Researcher: The target is glycine cleavage system protein H from an unclassified member of Candidatus Altiarchaeales.

Target sequence: MKVDEFMFPNELKYMKGHMWVSLEGKKALLGLTSLGASLSKEIVHIDLPLEDEVFEALEPLASFETIKSVTEVNSPFRCRVLKTNQLLLDKPSLLNKDPYARGWIAQIEALDEIPQDELMNVGEAVKYYKQILSAERDKYKGIYE

The starting binder has 63 residues: DFTEEDREEAIKFFIAQKYEIYEALKKEAKGDKELRKKLRKEYYKELRDFIKRMDELLKEKNQ

What is the site like?

Modeller: It is largely strand and loop, rich in acidic residues such as D47, E53, E59, E65 and E72, with nonpolar side chains such as L50 and V70 among them. The binder meets it with two helices and their connecting loop. All structures and outcomes here come from computation, not experiment.

Researcher: The first step mutates the binder with I15V and R36K. What is the effect on affinity?

Modeller: Predicted affinity decreases. I15, in helix 1, lay against the target's H45, and R36, in helix 2, formed a salt bridge with E53. Both replacements are shorter, but the variant cannot be placed reliably, so the cause is unclear.

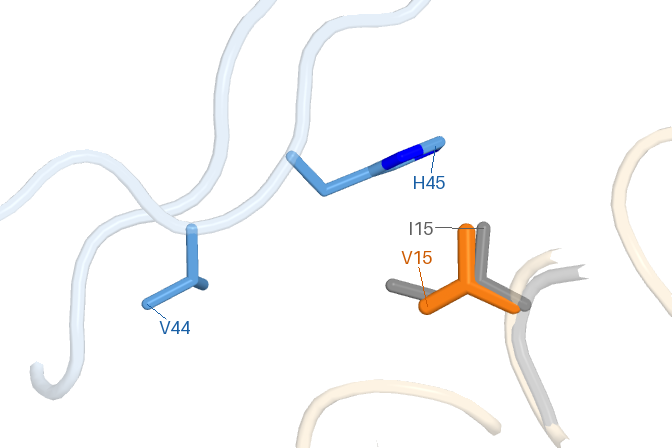
I15V near target V44 and H45, with the variant overlaid on the earlier pose; old side chains are gray, new ones orange and target residues blue. Dashes in these pictures mark polar contacts in a single prediction; the text follows the consensus of the predictions, so the two can differ.

Researcher: Does R36V alone tighten or loosen the complex?

Modeller: Neither; the modelled complex is about as tight. Valine gives up the E53 salt bridge and rests against the target's L50. Binder K37 takes over from K33 in pairing with E59, so new contacts may offset the losses. We keep the starting design.

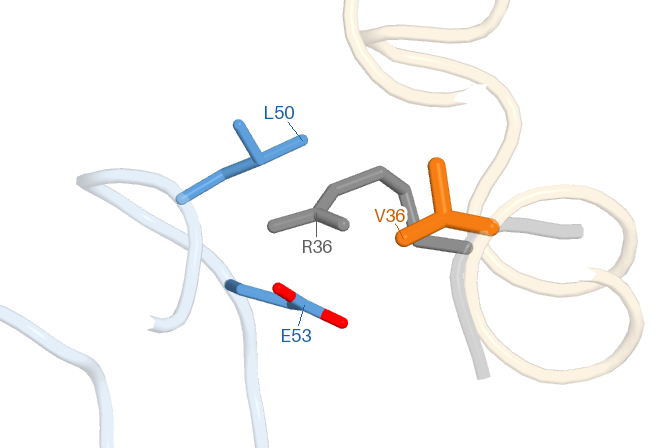
R36V with target L50 and E53, the old binder overlaid on the new pose.

Researcher: Does I51T improve binding?

Modeller: No, it is predicted to be roughly neutral. I51, in helix 2, only grazes the target's V44 and E65, and threonine only grazes I67 and K68. There seems to be little to lose in this pose.

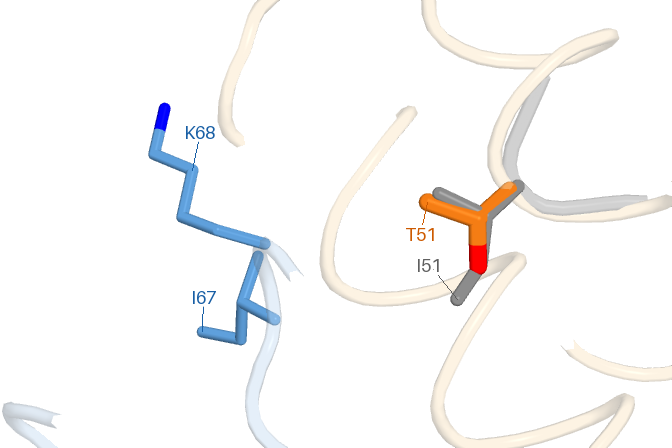
I51T with target I67 and K68, the old binder overlaid on the new pose.

Researcher: Does K33R reduce binding?

Modeller: No, it greatly increases predicted binding. In the binder's loop, lysine formed a salt bridge with the target's E59. Arginine keeps it and adds a hydrogen bond to the V54 backbone, probably because its broad guanidinium group can serve two partners. Contacts shift elsewhere too: binder I51 settles against K68, while K30 lets go of L50 and E51. This becomes the running best.

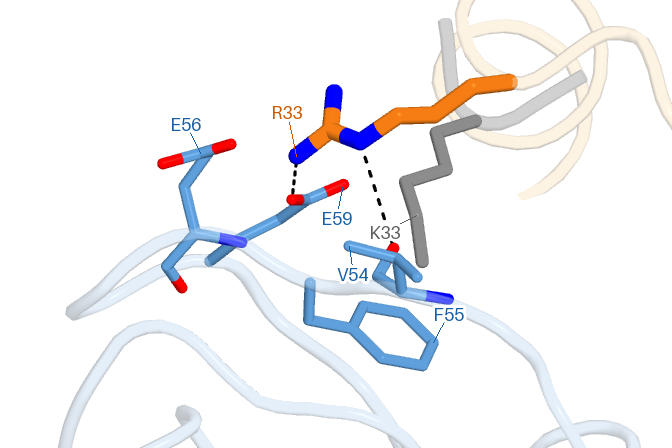
K33R with target V54 and E59, the old binder overlaid on the new pose.

Researcher: After K26R, does it bind more or less avidly?

Modeller: Apparently neither; predicted binding looks unchanged. From helix 1, either side chain pairs with the target's D47, hydrogen-bonds to the L48 backbone and leans on L50. Lysine seems to do the whole job already, and it stays.

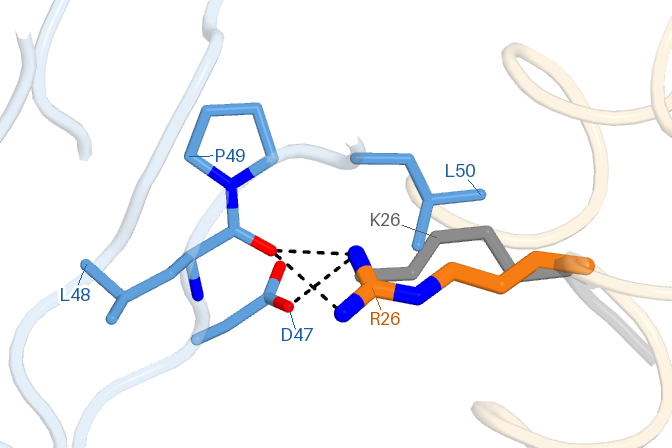
K26R with target D47, L48 and L50.

Researcher: After Y44M, how well does it bind?

Modeller: About as well as before, by prediction. This helix 2 tyrosine hydrogen-bonds to the target's D47 and the A62 backbone, and touches S63, V70 and E72. Methionine retains only the packing against V70 and E72. Binder K30 and R36 gain backbone hydrogen bonds, which may compensate. The running best is unchanged.

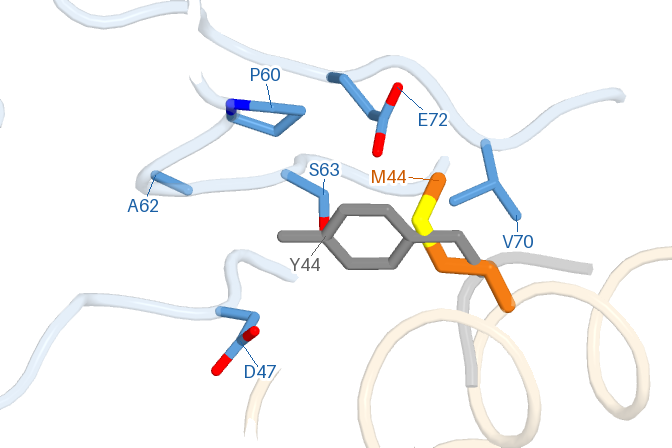
Y44M with target D47, A62, V70 and E72.

Researcher: What do R7K and L47K together do to affinity?

Modeller: Predicted affinity falls sharply. At position 7, in helix 1, lysine keeps arginine's hydrogen bond to the target's I67 backbone. K47, in helix 2, keeps leucine's packing against E65 and V70, and adds a salt bridge to E65 and a hydrogen bond to S63. However, binder Y19, Y22 and R40 all lose contacts with D47. That may outweigh the gains, though neither mutation can be singled out.

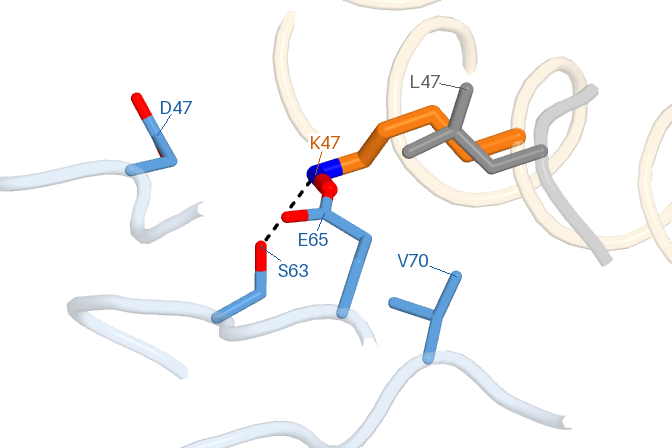
L47K with target S63, E65 and V70.

Researcher: Does R33V tighten or loosen the complex?

Modeller: It loosens the modelled complex considerably. Valine is short and uncharged, loses both links to the target's V54 and E59, and finds no lasting substitute. This supports R33 as an anchor.

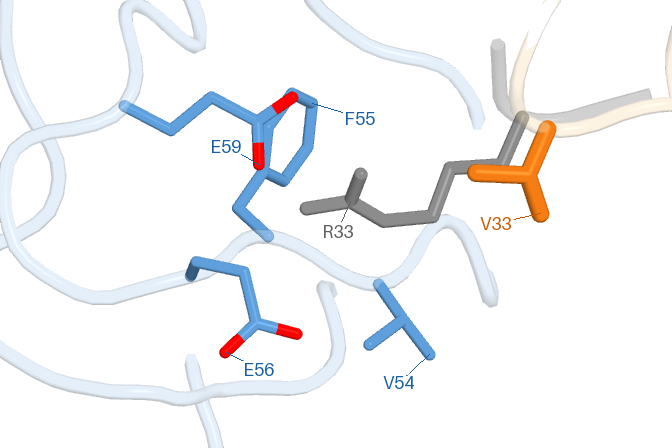
R33V with target V54 and E59.

Researcher: Does I51N improve binding?

Modeller: No, it makes predicted binding much worse. In the running best, I51 sits against the target's K68 and S69, whereas asparagine merely brushes the stretch from T66 to V70. Binder I11, R40 and R48 also lose contacts. Nonpolar packing here seems to matter once it is established. Threonine was tolerated earlier, but in a pose where this position was hardly engaged.

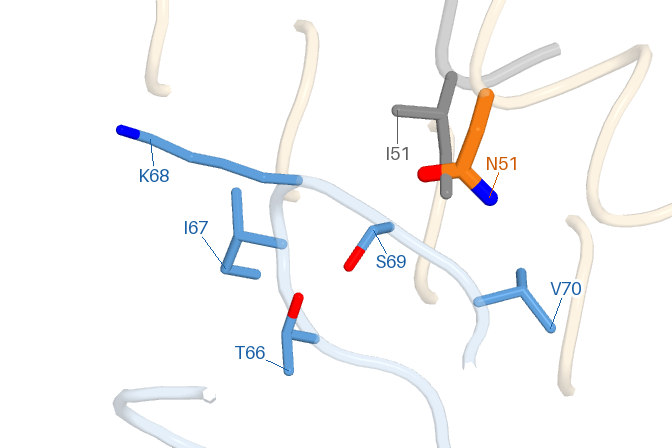
I51N with the target stretch from T66 to V70.

Researcher: Does R40Q reduce binding?

Modeller: Yes, the predicted reduction is large. From helix 2, R40 forms salt bridges with the target's D47 and E53 and lies against F55 and P60. The shorter, neutral glutamine makes only glancing contacts. This acidic patch appears to need a long, positive side chain.

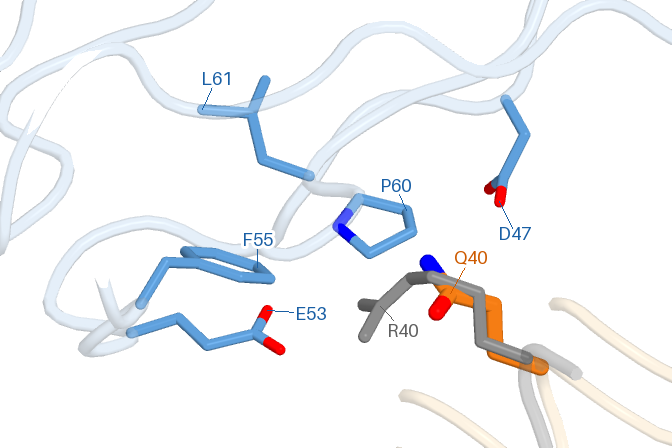
R40Q with target D47, E53, F55 and P60.

Researcher: With R7F and I11Q, does it bind more or less avidly?

Modeller: Much less avidly, the prediction suggests. Phenylalanine trades the hydrogen bond to the target's I67 backbone for packing against I67 and K68. One helical turn along, glutamine trades isoleucine's packing on I67 for a hydrogen bond to the T66 backbone. Losing that nonpolar contact may be costly, but the two effects cannot be separated.

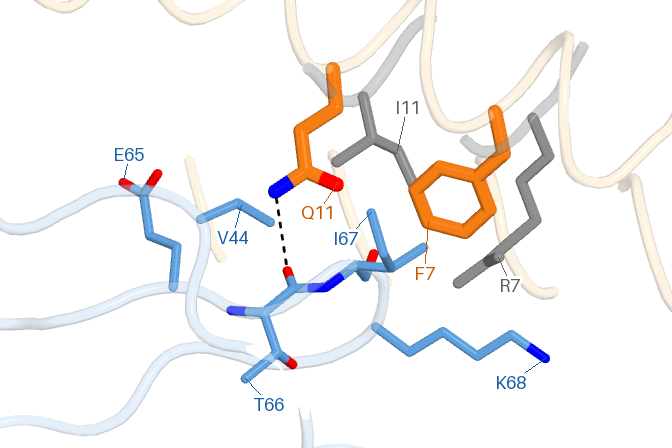
I11Q and R7F with target T66, I67 and K68.

Researcher: After I15R and R33M, how well does it bind?

Modeller: Far less well, by prediction. R15 still touches the target's H45 and gains a salt bridge with E65. M33 rests on E53 but loses the V54 and E59 links, and binder R36 loses its E53 salt bridge. The result fits the cost of removing R33 seen with valine, although I15R may contribute.

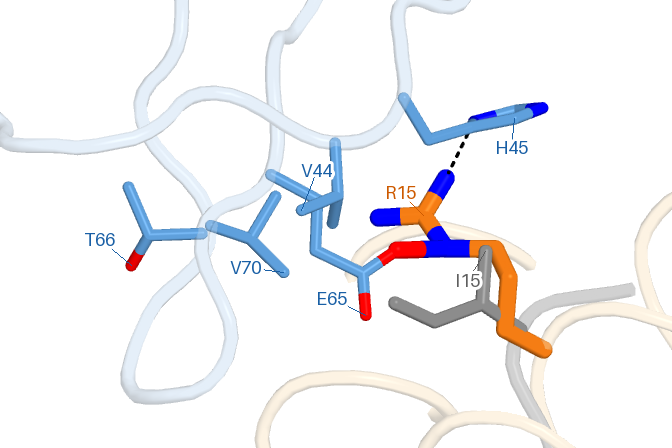
I15R with target H45 and E65.

Researcher: What is the effect of R7Y and D55N on affinity?

Modeller: Predicted affinity increases. Y7 gives up the hydrogen bond to the target's I67 backbone and makes no lasting contact. In helix 2, D55 had no stable partner, but N55 hydrogen-bonds to the I67 backbone and to K68. An amide can donate to a backbone carbonyl where a carboxylate cannot, which may explain the gain, though neither mutation is tested alone. Both join the running best.

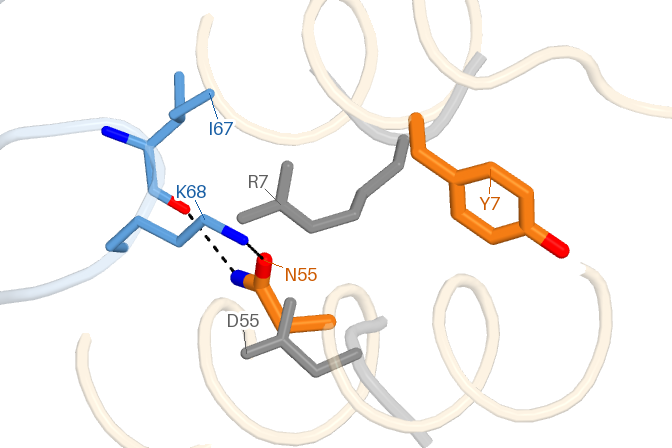
D55N and R7Y with target I67 and K68.

Researcher: Does K27R tighten or loosen the complex?

Modeller: Neither, in the model. This helix 1 position goes from skimming the target's L50 to resting against it, apparently too small a change to matter. Lysine stays.

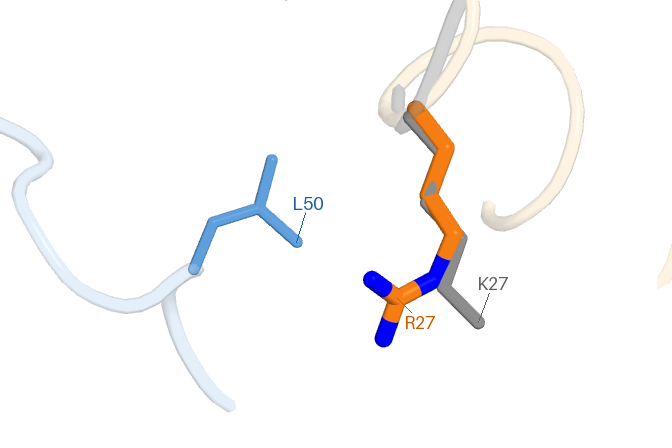
K27R with target L50.

Researcher: Do R36V and Y44I improve binding?

Modeller: No, the pair is predicted to be roughly neutral. V36 again exchanges the target's E53 for L50. I44 loses the D47 hydrogen bond but still touches S63 and E72. Binder R33 loses its V54 hydrogen bond, while K37 gains a salt bridge with E59, perhaps in compensation. Neither mutation is kept.

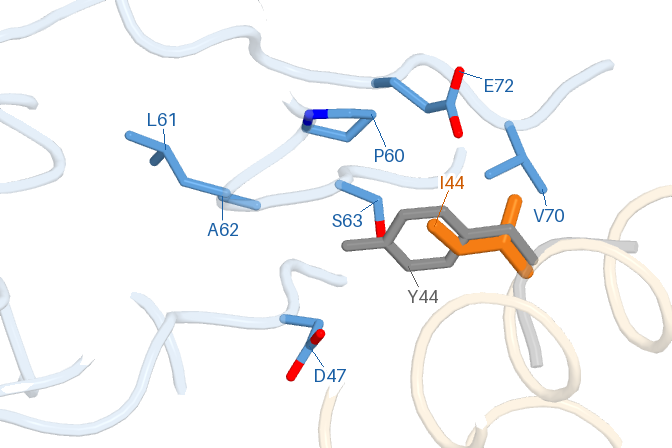
Y44I with target D47, S63 and E72.

Researcher: Do Y7R and Y44I reduce binding?

Modeller: Yes, they reduce predicted binding. R7 regains its hydrogen bond to the target's I67 backbone while binder N55 loses its own, so they may compete. I44 touches S63, V70 and E72 but again lacks the D47 hydrogen bond. Its tolerance in the previous step hints that Y7R is responsible, but that variant also carried R36V, so this is uncertain.

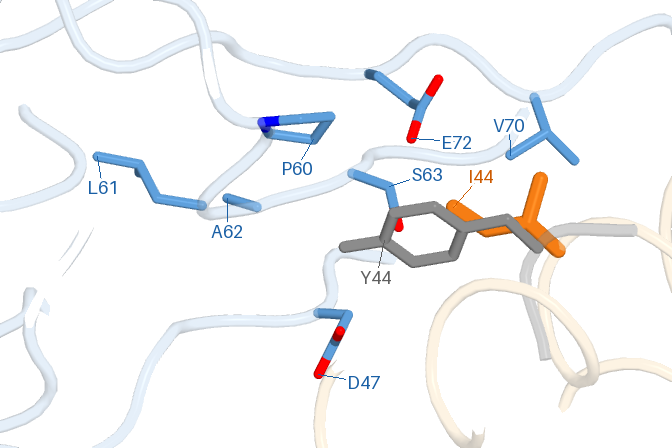
Y44I with target D47, S63, V70 and E72.

Researcher: Which design is best overall?

Modeller: The one carrying R7Y, K33R and D55N. It is predicted to bind far better than the start, with a confidently modelled interface.

Its sequence is: DFTEEDYEEAIKFFIAQKYEIYEALKKEAKGDRELRKKLRKEYYKELRDFIKRMNELLKEKNQ

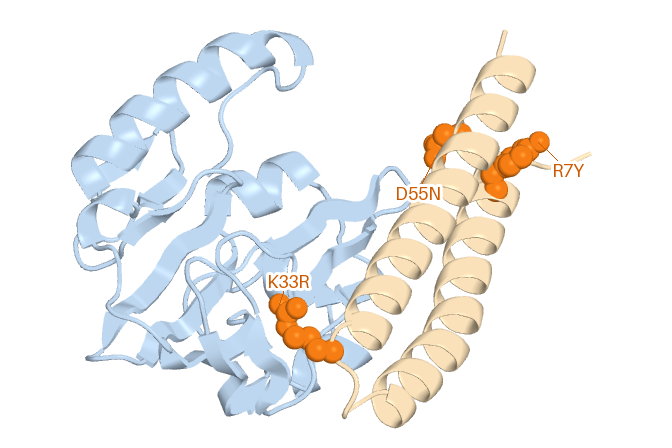
The final complex, with the target pale blue, the binder pale orange and side chains that differ from the start as orange spheres.

Researcher: What does this target want from a binder?

Modeller: The predictions favor long, positive side chains placed against its acidic residues, above all arginine at binder position 33, reaching E59 and the V54 backbone, and at 40, beside E53 and F55. Lysine or arginine serves at 26, facing D47. They also favor nonpolar packing from I51 against K68 and S69 and, less certainly, an amide at 55 for the I67 backbone, paired with tyrosine at 7. Positions 36 and 44 are more forgiving and can accept nonpolar replacements.

Avoid uncharged replacements at 33 or 40, and asparagine at 51. Extra positive charge is no guarantee either: the variants that add salt bridges to E65 lose other contacts and are predicted to bind much worse.